The starting design was a 72-residue minibinder modelled against sirohydrochlorin cobaltochelatase, a bacterial enzyme.

Target sequence: MKTAILLMAHGSRIPEANDAVREIAAMVKEMTGFEIVEVSFREQHLPDIQQGIDACVAQGAERVLLMPYFLFVGAHVQEDLPEEMAEARTRYPAVEFAMGGHLGVHRKLAEVAADRIAEALAATGWR

Starting binder sequence: QTPAEIRAELAEAAERVRRERARRGEGARSGILTPLERRANQVRLKLRRALFKEGRLPEAVEVSAQYSWLLQ

Co-folded model of the target and the binder:
């Protein structure tokens, strides 16, 4: 069965910030080997989650794994994501949908932060 | 605020978007909504949430379909 990955991010009015999420998705696709890795954005940013699901199904996905690309999940997101999946199940009853975990606490995220700190300190010339 | 009241607000907000698009001759730009489009989409999401809270999933799906053009 063909499985698609849909990364769901908050989104930004700044196009470059949304492009950064697409760059991450390209890395995830390369690292995981999934043929279909799509990006969507929450609320007021396009493509929205339903549009991202549409793109996955249009590519022949029979399963869609919804992956929250958030550091943390607040109350609004906790309510919104199950509702998005319920709508998708209604629209695509033959497609299987599942929700994965958000980024959360992970040593690799702390390592990225440490790298950025080192870069910033080098640029300041402090010490 | 009731779903019926929000639906009336949505119809009004969507009509303003239709007039705006008629004047400029185009739909939503890729990834970018105008202020009127954002307001209409905000009301749409509010209605969708209200319908979900009342267990009215088929109606929420219908609203999404009826107003999908806002995002196009």
């Amino acid at each position: 069965m063909k499985t698609a990955i849909l990364l769901m991010a908050h989104g930004s009015r700044i196009p470059e910030a949304n492009d950064a999420v697409r760059e991450i998705a390209a890395m995830v696709k390369e690292m995981t080997g999934f043929e279909i890795v799509e990006v969507s954005f929450r609320e007021q940013h396009l493509p929205d989650i339903q549009q991202g699901i549409d793109a996955c199904v249009a590519q022949g996905a029979e399963r869609v794994l919804l992956m929250p690309y958030f550091l943390f999940v607040g109350a609004h997101v906790q309510e919104d994501l199950p509702e998005e999946m319920a709508e998708a199940r209604t629209r695509y009853p033959a497609v299987e949908f599942a929700m994965g975990g958000h980024l959360g606490v992970h040593r690799k995220l702390a390592e990225v932060a440490a790298d950025r700190i080192a870069e910033a300190l080098a640029a300041t010339g402090w010490r | 605020q009731t779903p019926a009241e929000i639906r009336a607000e949505l119809a009004e907000a969507a009509e303003r978007v239709r007039r705006e698009r008629a004047r400029r001759g185009e739909g939503a730009r890729s990834g970018i909504l105008t202020p009127l489009e954002r307001r209409a989409n905000q009301v749409r999401l509010k209605l969708r949430r209200a319908l979900f809270k009342e267990g009215r999933l088929p109606e929420a799906v219908e609203v999404s379909a009826q107003y999908s053009w806002l995002l196009q």

Every structure and outcome described here was computed, and none was measured in an experiment.

The binder lay across two patches of the target. Its L33, R38, N41, R44, L45 and L71 met a loop running from target E43 to D48, along with nearby R13 and Q51. Its R48, R49, F52, L57, V61 and S64, from the second and third helices, faced an acidic helical stretch between target E79 and T90. Each mutant was built from, and compared with, the best design so far, called the template. Replacements were always in the binder.

The first mutant, L33→Y, changed a loop leucine that rested against target L46. Predicted binding was greatly reduced, and the mutant could not be placed reliably on the target. Tyrosine's larger ring and polar hydroxyl may have fitted poorly where leucine had made a compact hydrophobic contact.

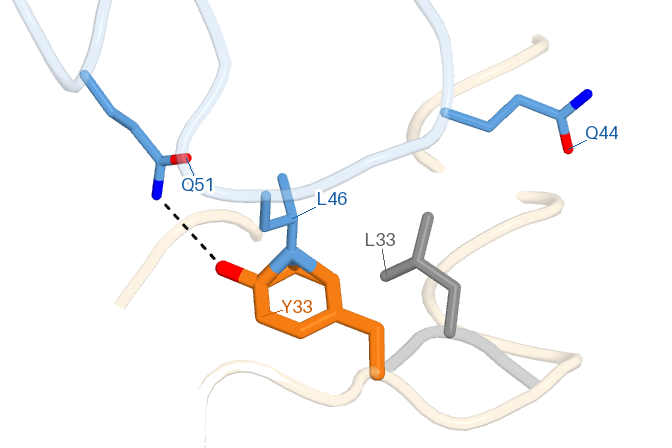
L33→Y beside target Q44, L46 and Q51, with the old side chain in gray, the new one in orange and target residues in blue. The close-ups each come from a single predicted structure, whose polar contacts are dashed; some don't hold up in repeat predictions, and the text doesn't count them.

R44→E reversed the charge of a second-helix arginine that formed a salt bridge with target D48. The modelled interaction got much weaker, with no dependable binding position. A glutamate here would probably repel the aspartate that arginine had attracted.

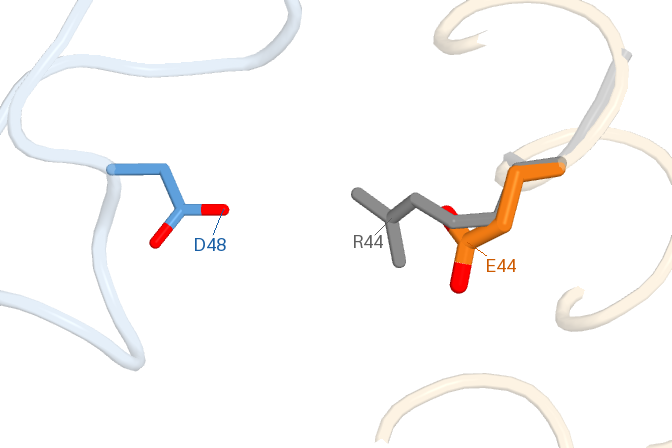
R44→E near target D48, overlaid on the template's pose.

On the same helix, N41 hydrogen-bonded to target Q44 and to the backbone of target E43. N41→Y was predicted to be very harmful and left the placement uncertain. A small amide can bond with a loop at close range, which a bulky ring probably could not reproduce.

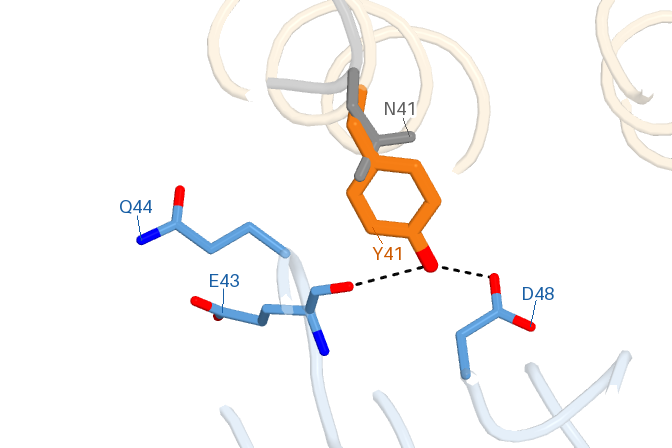
N41→Y with target E43, Q44 and D48.

R44→W + R49→K altered both the partner of target D48 and an arginine that bridged to target E79, D80 and E83. Predicted binding was sharply reduced, and no trustworthy complex emerged. Tryptophan has no charge, while lysine keeps the charge but lacks arginine's broad hydrogen-bonding group. Either replacement could have been responsible.

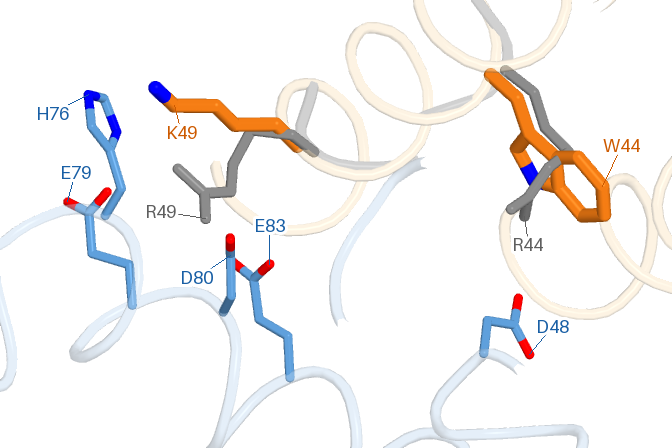
R44→W + R49→K overlaid on the template's pose, with target D48, H76, E79, D80 and E83.

V61→I added one carbon to a third-helix valine nestled against target E87 and T90. The modelled interaction became far weaker and its geometry uncertain. So large an effect from a conservative replacement suggested that there was little spare room here.

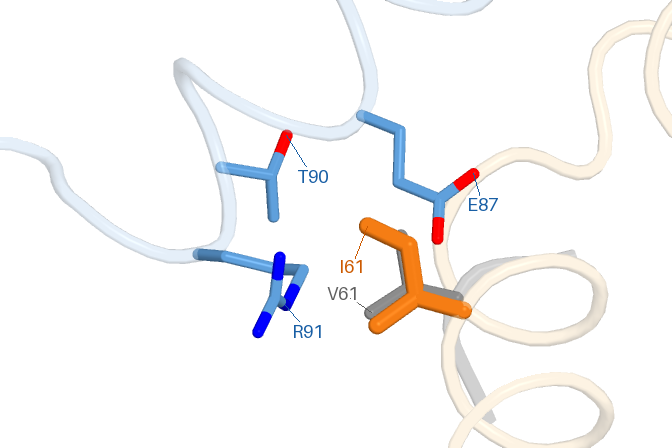
V61→I with target E87, T90 and R91.

One turn along, S64 made a hydrogen bond to target E87. With S64→M, predicted binding was improved, and this mutant became the template. Methionine lay against E87 instead, perhaps covering the glutamate's nonpolar stem in a way that outweighed an exposed hydrogen bond. Elsewhere, binder L71 traded its backbone hydrogen bond to target Q51 for packing, and binder R48 lost its bond to the backbone of target E83.

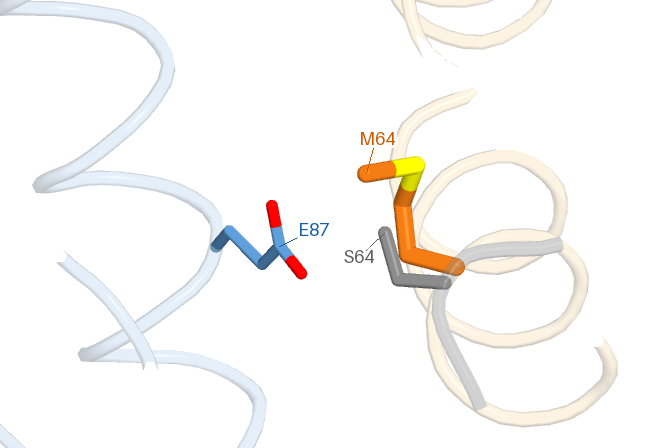
S64→M beside target E87.

A28→L + V61→A enlarged a loop residue with no lasting target contact and shortened the valine against target E87 and T90. The pair was predicted to be highly harmful, and the binder found no convincing position. Alanine may have left a gap at the interface, although the loop leucine could also have contributed.

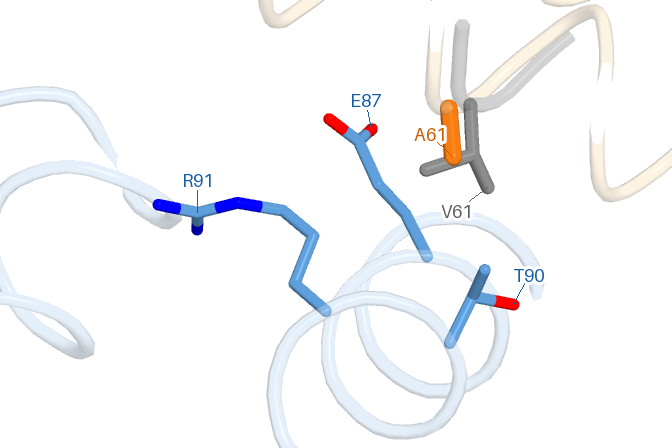
V61→A with target E87, T90 and R91.

R38→N replaced a second-helix arginine that lay against target Q44 and made a backbone hydrogen bond to it. The modelled interaction got stronger, and the replacement joined M64 in the template. Asparagine still touched Q44, and the preceding binder loop gained contacts: R29 against target L46, I32 against target R13, and a backbone-to-backbone hydrogen bond between G31 and target L46. Binder N41 lost its bond to target Q44, and binder L45 its contact with target E43. In the starting design R38 had sat near the like-charged target R13, so a shorter, neutral side chain plausibly eased repulsion and let the loop settle.

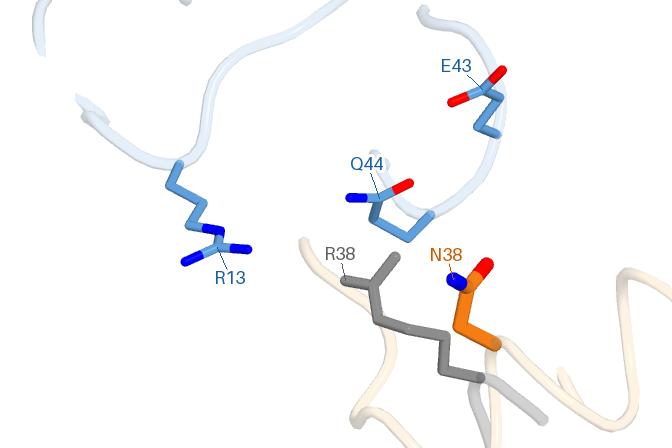
R38→N with target R13, E43 and Q44.

Q1→M + G31→E changed the binder's first residue, which had no stable contact with the target, and the glycine newly bonded to target L46. Predicted binding was reduced. M1 likewise made no lasting contact, while E31 kept the backbone bond and added a salt bridge to target R22. These contacts did not account for the decline.

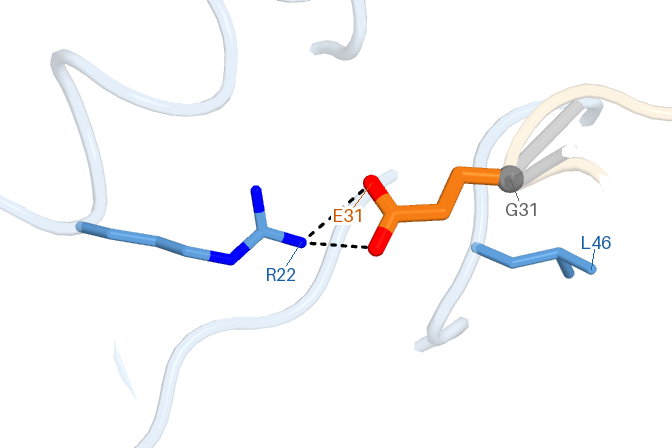
G31→E with target R22 and L46.

N38→R + F52→Y restored the arginine where asparagine touched target Q44, and added a hydroxyl to the ring lying on target E83 and A86. The modelled interaction got weaker. R38 again sat near target R13, and although it and binder N41 regained hydrogen bonds to target Q44, the loop contacts that had arrived with asparagine disappeared. Y52 touched only target E83. The arginine was a likely cause, given the earlier comparison at that position, but tyrosine's share could not be separated.

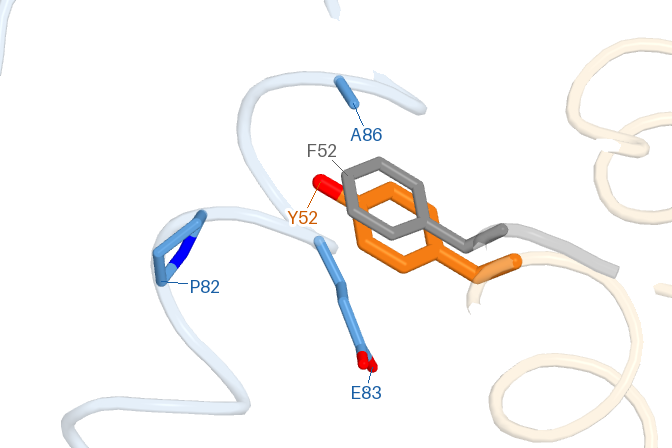
F52→Y with target P82, E83 and A86.

G31→E was then made alone, at the glycine whose backbone paired with target L46. It was predicted to be very harmful. The backbone bond persisted and the salt bridge to target R22 formed again, but binder R29 left target L46. Glycine permits backbone angles that other residues resist, so glutamate may have strained the loop. Gaining a salt bridge did not guarantee a better design.

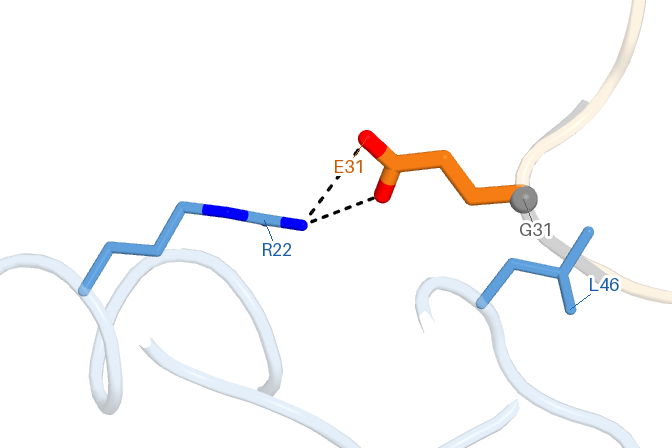
G31→E on its own, with target R22 and L46.

By now binder L33 lay against target Q44 and L46, and its backbone was hydrogen-bonded to that of Q44. L33→F made the modelled interaction much weaker, with no reliable placement. Since phenylalanine lacks a hydroxyl, the ring's size or shape looked a likelier problem for both aromatic replacements than polarity.

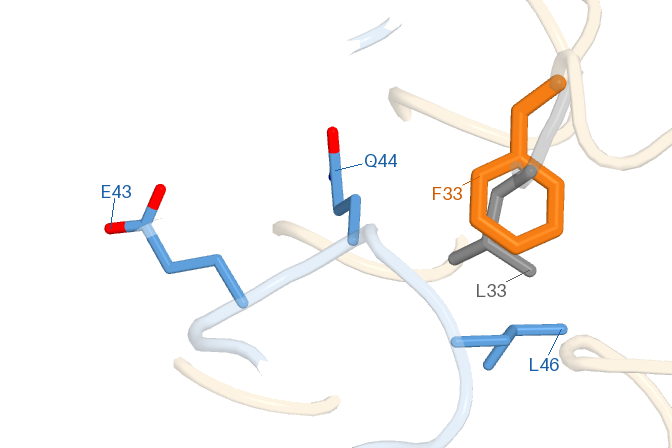
L33→F with target E43, Q44 and L46.

V61→E put a charge in place of the valine against target E87 and T90. Predicted binding was heavily reduced, and the arrangement of the complex was left in doubt. A carboxylate beside E87 would be expected to repel it while also sacrificing nonpolar packing.

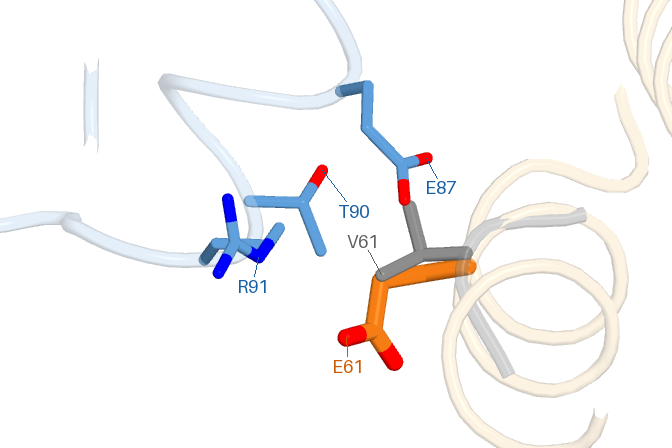
V61→E with target E87, T90 and R91.

R49→N substituted a short amide for the arginine bridging target E79, D80 and E83. This replacement was predicted to be severely harmful and gave no credible binding position. Asparagine presumably had neither the reach nor the charge to engage that acidic cluster.

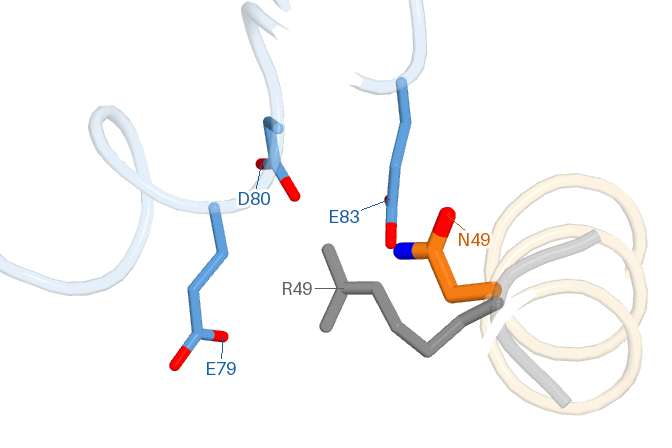
R49→N with target E79, D80 and E83.

L33→N offered target Q44 and L46 a polar side chain of roughly leucine's shape. The modelled interaction grew far weaker, and the binder's position was unresolved. Shape alone was apparently insufficient, which suggested that the contact also needed to be hydrophobic.

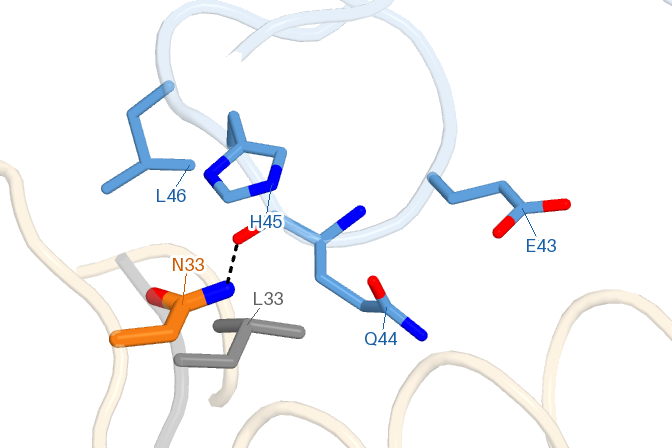
L33→N with target E43, Q44, H45 and L46.

R48→Y + R49→E changed neighbouring arginines, the first salt-bridged to target E83, E84 and E87, the second to target E79, D80 and E83. Predicted binding was greatly reduced, with no dependable model of the complex. Removing both positive charges and adding a negative one probably set the helix against the acidic surface, though the individual effects were unknown.

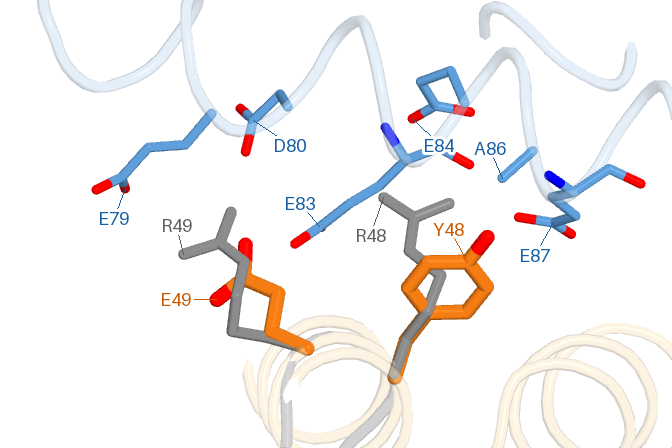
R48→Y + R49→E overlaid on the template's pose, with target E79, D80, E83, E84, A86 and E87.

L33→P affected both the side chain against target L46 and the backbone bonded to target Q44. It was predicted to be very harmful, leaving the placement unclear. Proline has no backbone NH, restricts loop geometry and reaches less far than leucine, and any of these could have mattered.

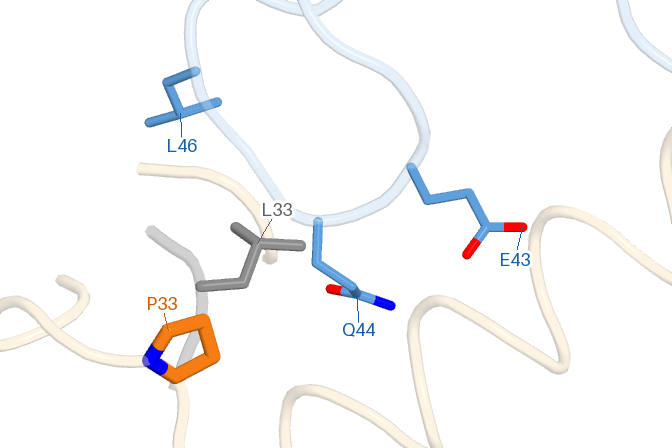
L33→P with target E43, Q44 and L46.

R48→Y + L57→M replaced the arginine paired with target E83, E84 and E87, and a third-helix leucine resting on target A86. The modelled interaction got much weaker, and no position could be trusted. Lost salt bridges were the more obvious explanation, but neither replacement was tested alone.

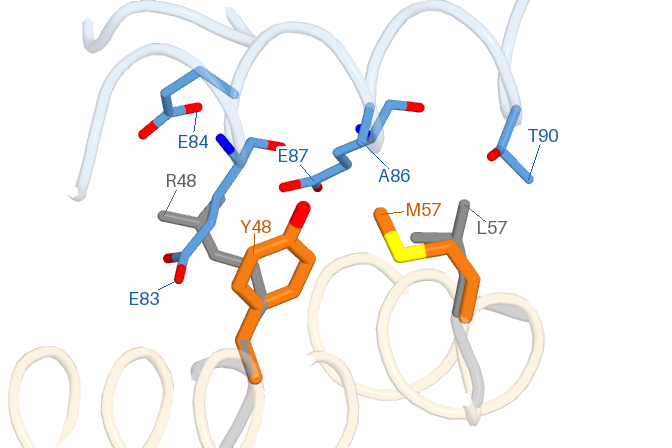
R48→Y + L57→M overlaid on the template's pose, with target E83, E84, A86, E87 and T90.

I32→V + L51→A trimmed a loop residue touching target R13, Q44 and H45, and a second-helix residue with no persistent target contact. Predicted binding was greatly improved, and both replacements were kept. V32 touched only target H45, and A51 still made no lasting contact. Binder R48 now packed against target E83, E84 and E87 as well as forming salt bridges with them, while binder R29, M64 and L71 lost packing on target L46, E87 and Q51, respectively. Smaller side chains may have let the binder sit more snugly on the acidic helix, but neither could be credited individually.

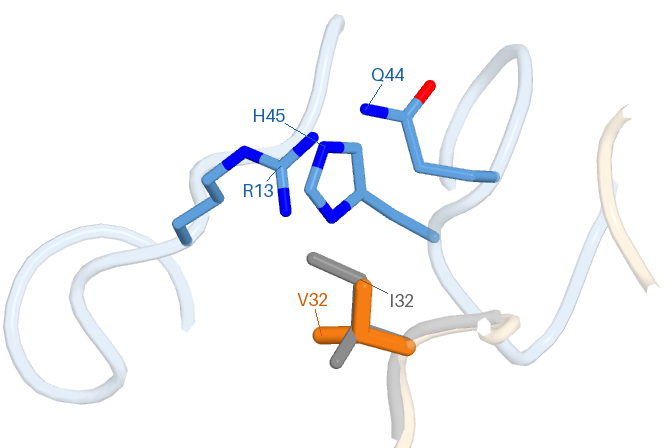
I32→V with target R13, Q44 and H45.

That mutant was the best design overall. It carried I32→V + R38→N + L51→A + S64→M, its interface was modelled with confidence, and its predicted binding was greatly improved over the start.

Final binder sequence: QTPAEIRAELAEAAERVRRERARRGEGARSGVLTPLENRANQVRLKLRRAAFKEGRLPEAVEVMAQYSWLLQ

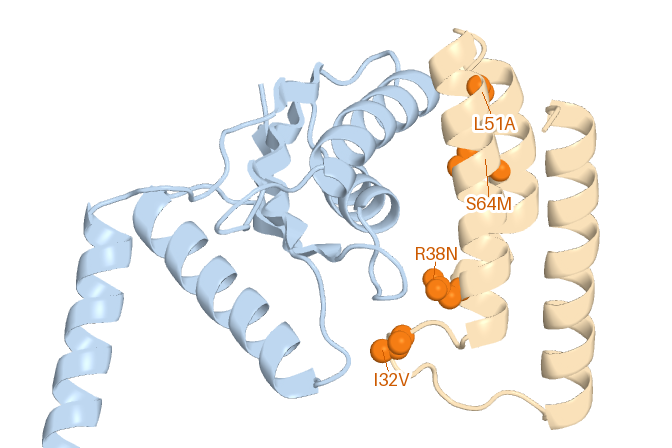
The final complex, with the target in pale blue, the binder in pale orange and side chains that differ from the start as orange spheres.

The predictions favored a binder that held both patches. Against target E79, D80, E83, E84 and E87, they favored long, positive side chains, supplied by R48 and R49. Binder F52, L57, P58 and V61 added nonpolar packing between target P82 and R91, with valine preferred at 61 over larger or acidic residues. Methionine was preferred to serine at 64, although its direct contact did not persist.

At target Q44, H45 and L46, the predictions favored backbone pairing through binder G31 and L33, with glycine's flexibility at 31, leucine's hydrophobic shape at 33 and a short, neutral residue at 38. The smaller V32 and A51 were supported only as a pair. The choices to avoid were aromatic, polar or proline replacements at 33, tyrosine at 41, arginine at 38 near target R13, glutamate at 31, 44 or 61, and any loss of positive charge facing the target's acidic helix.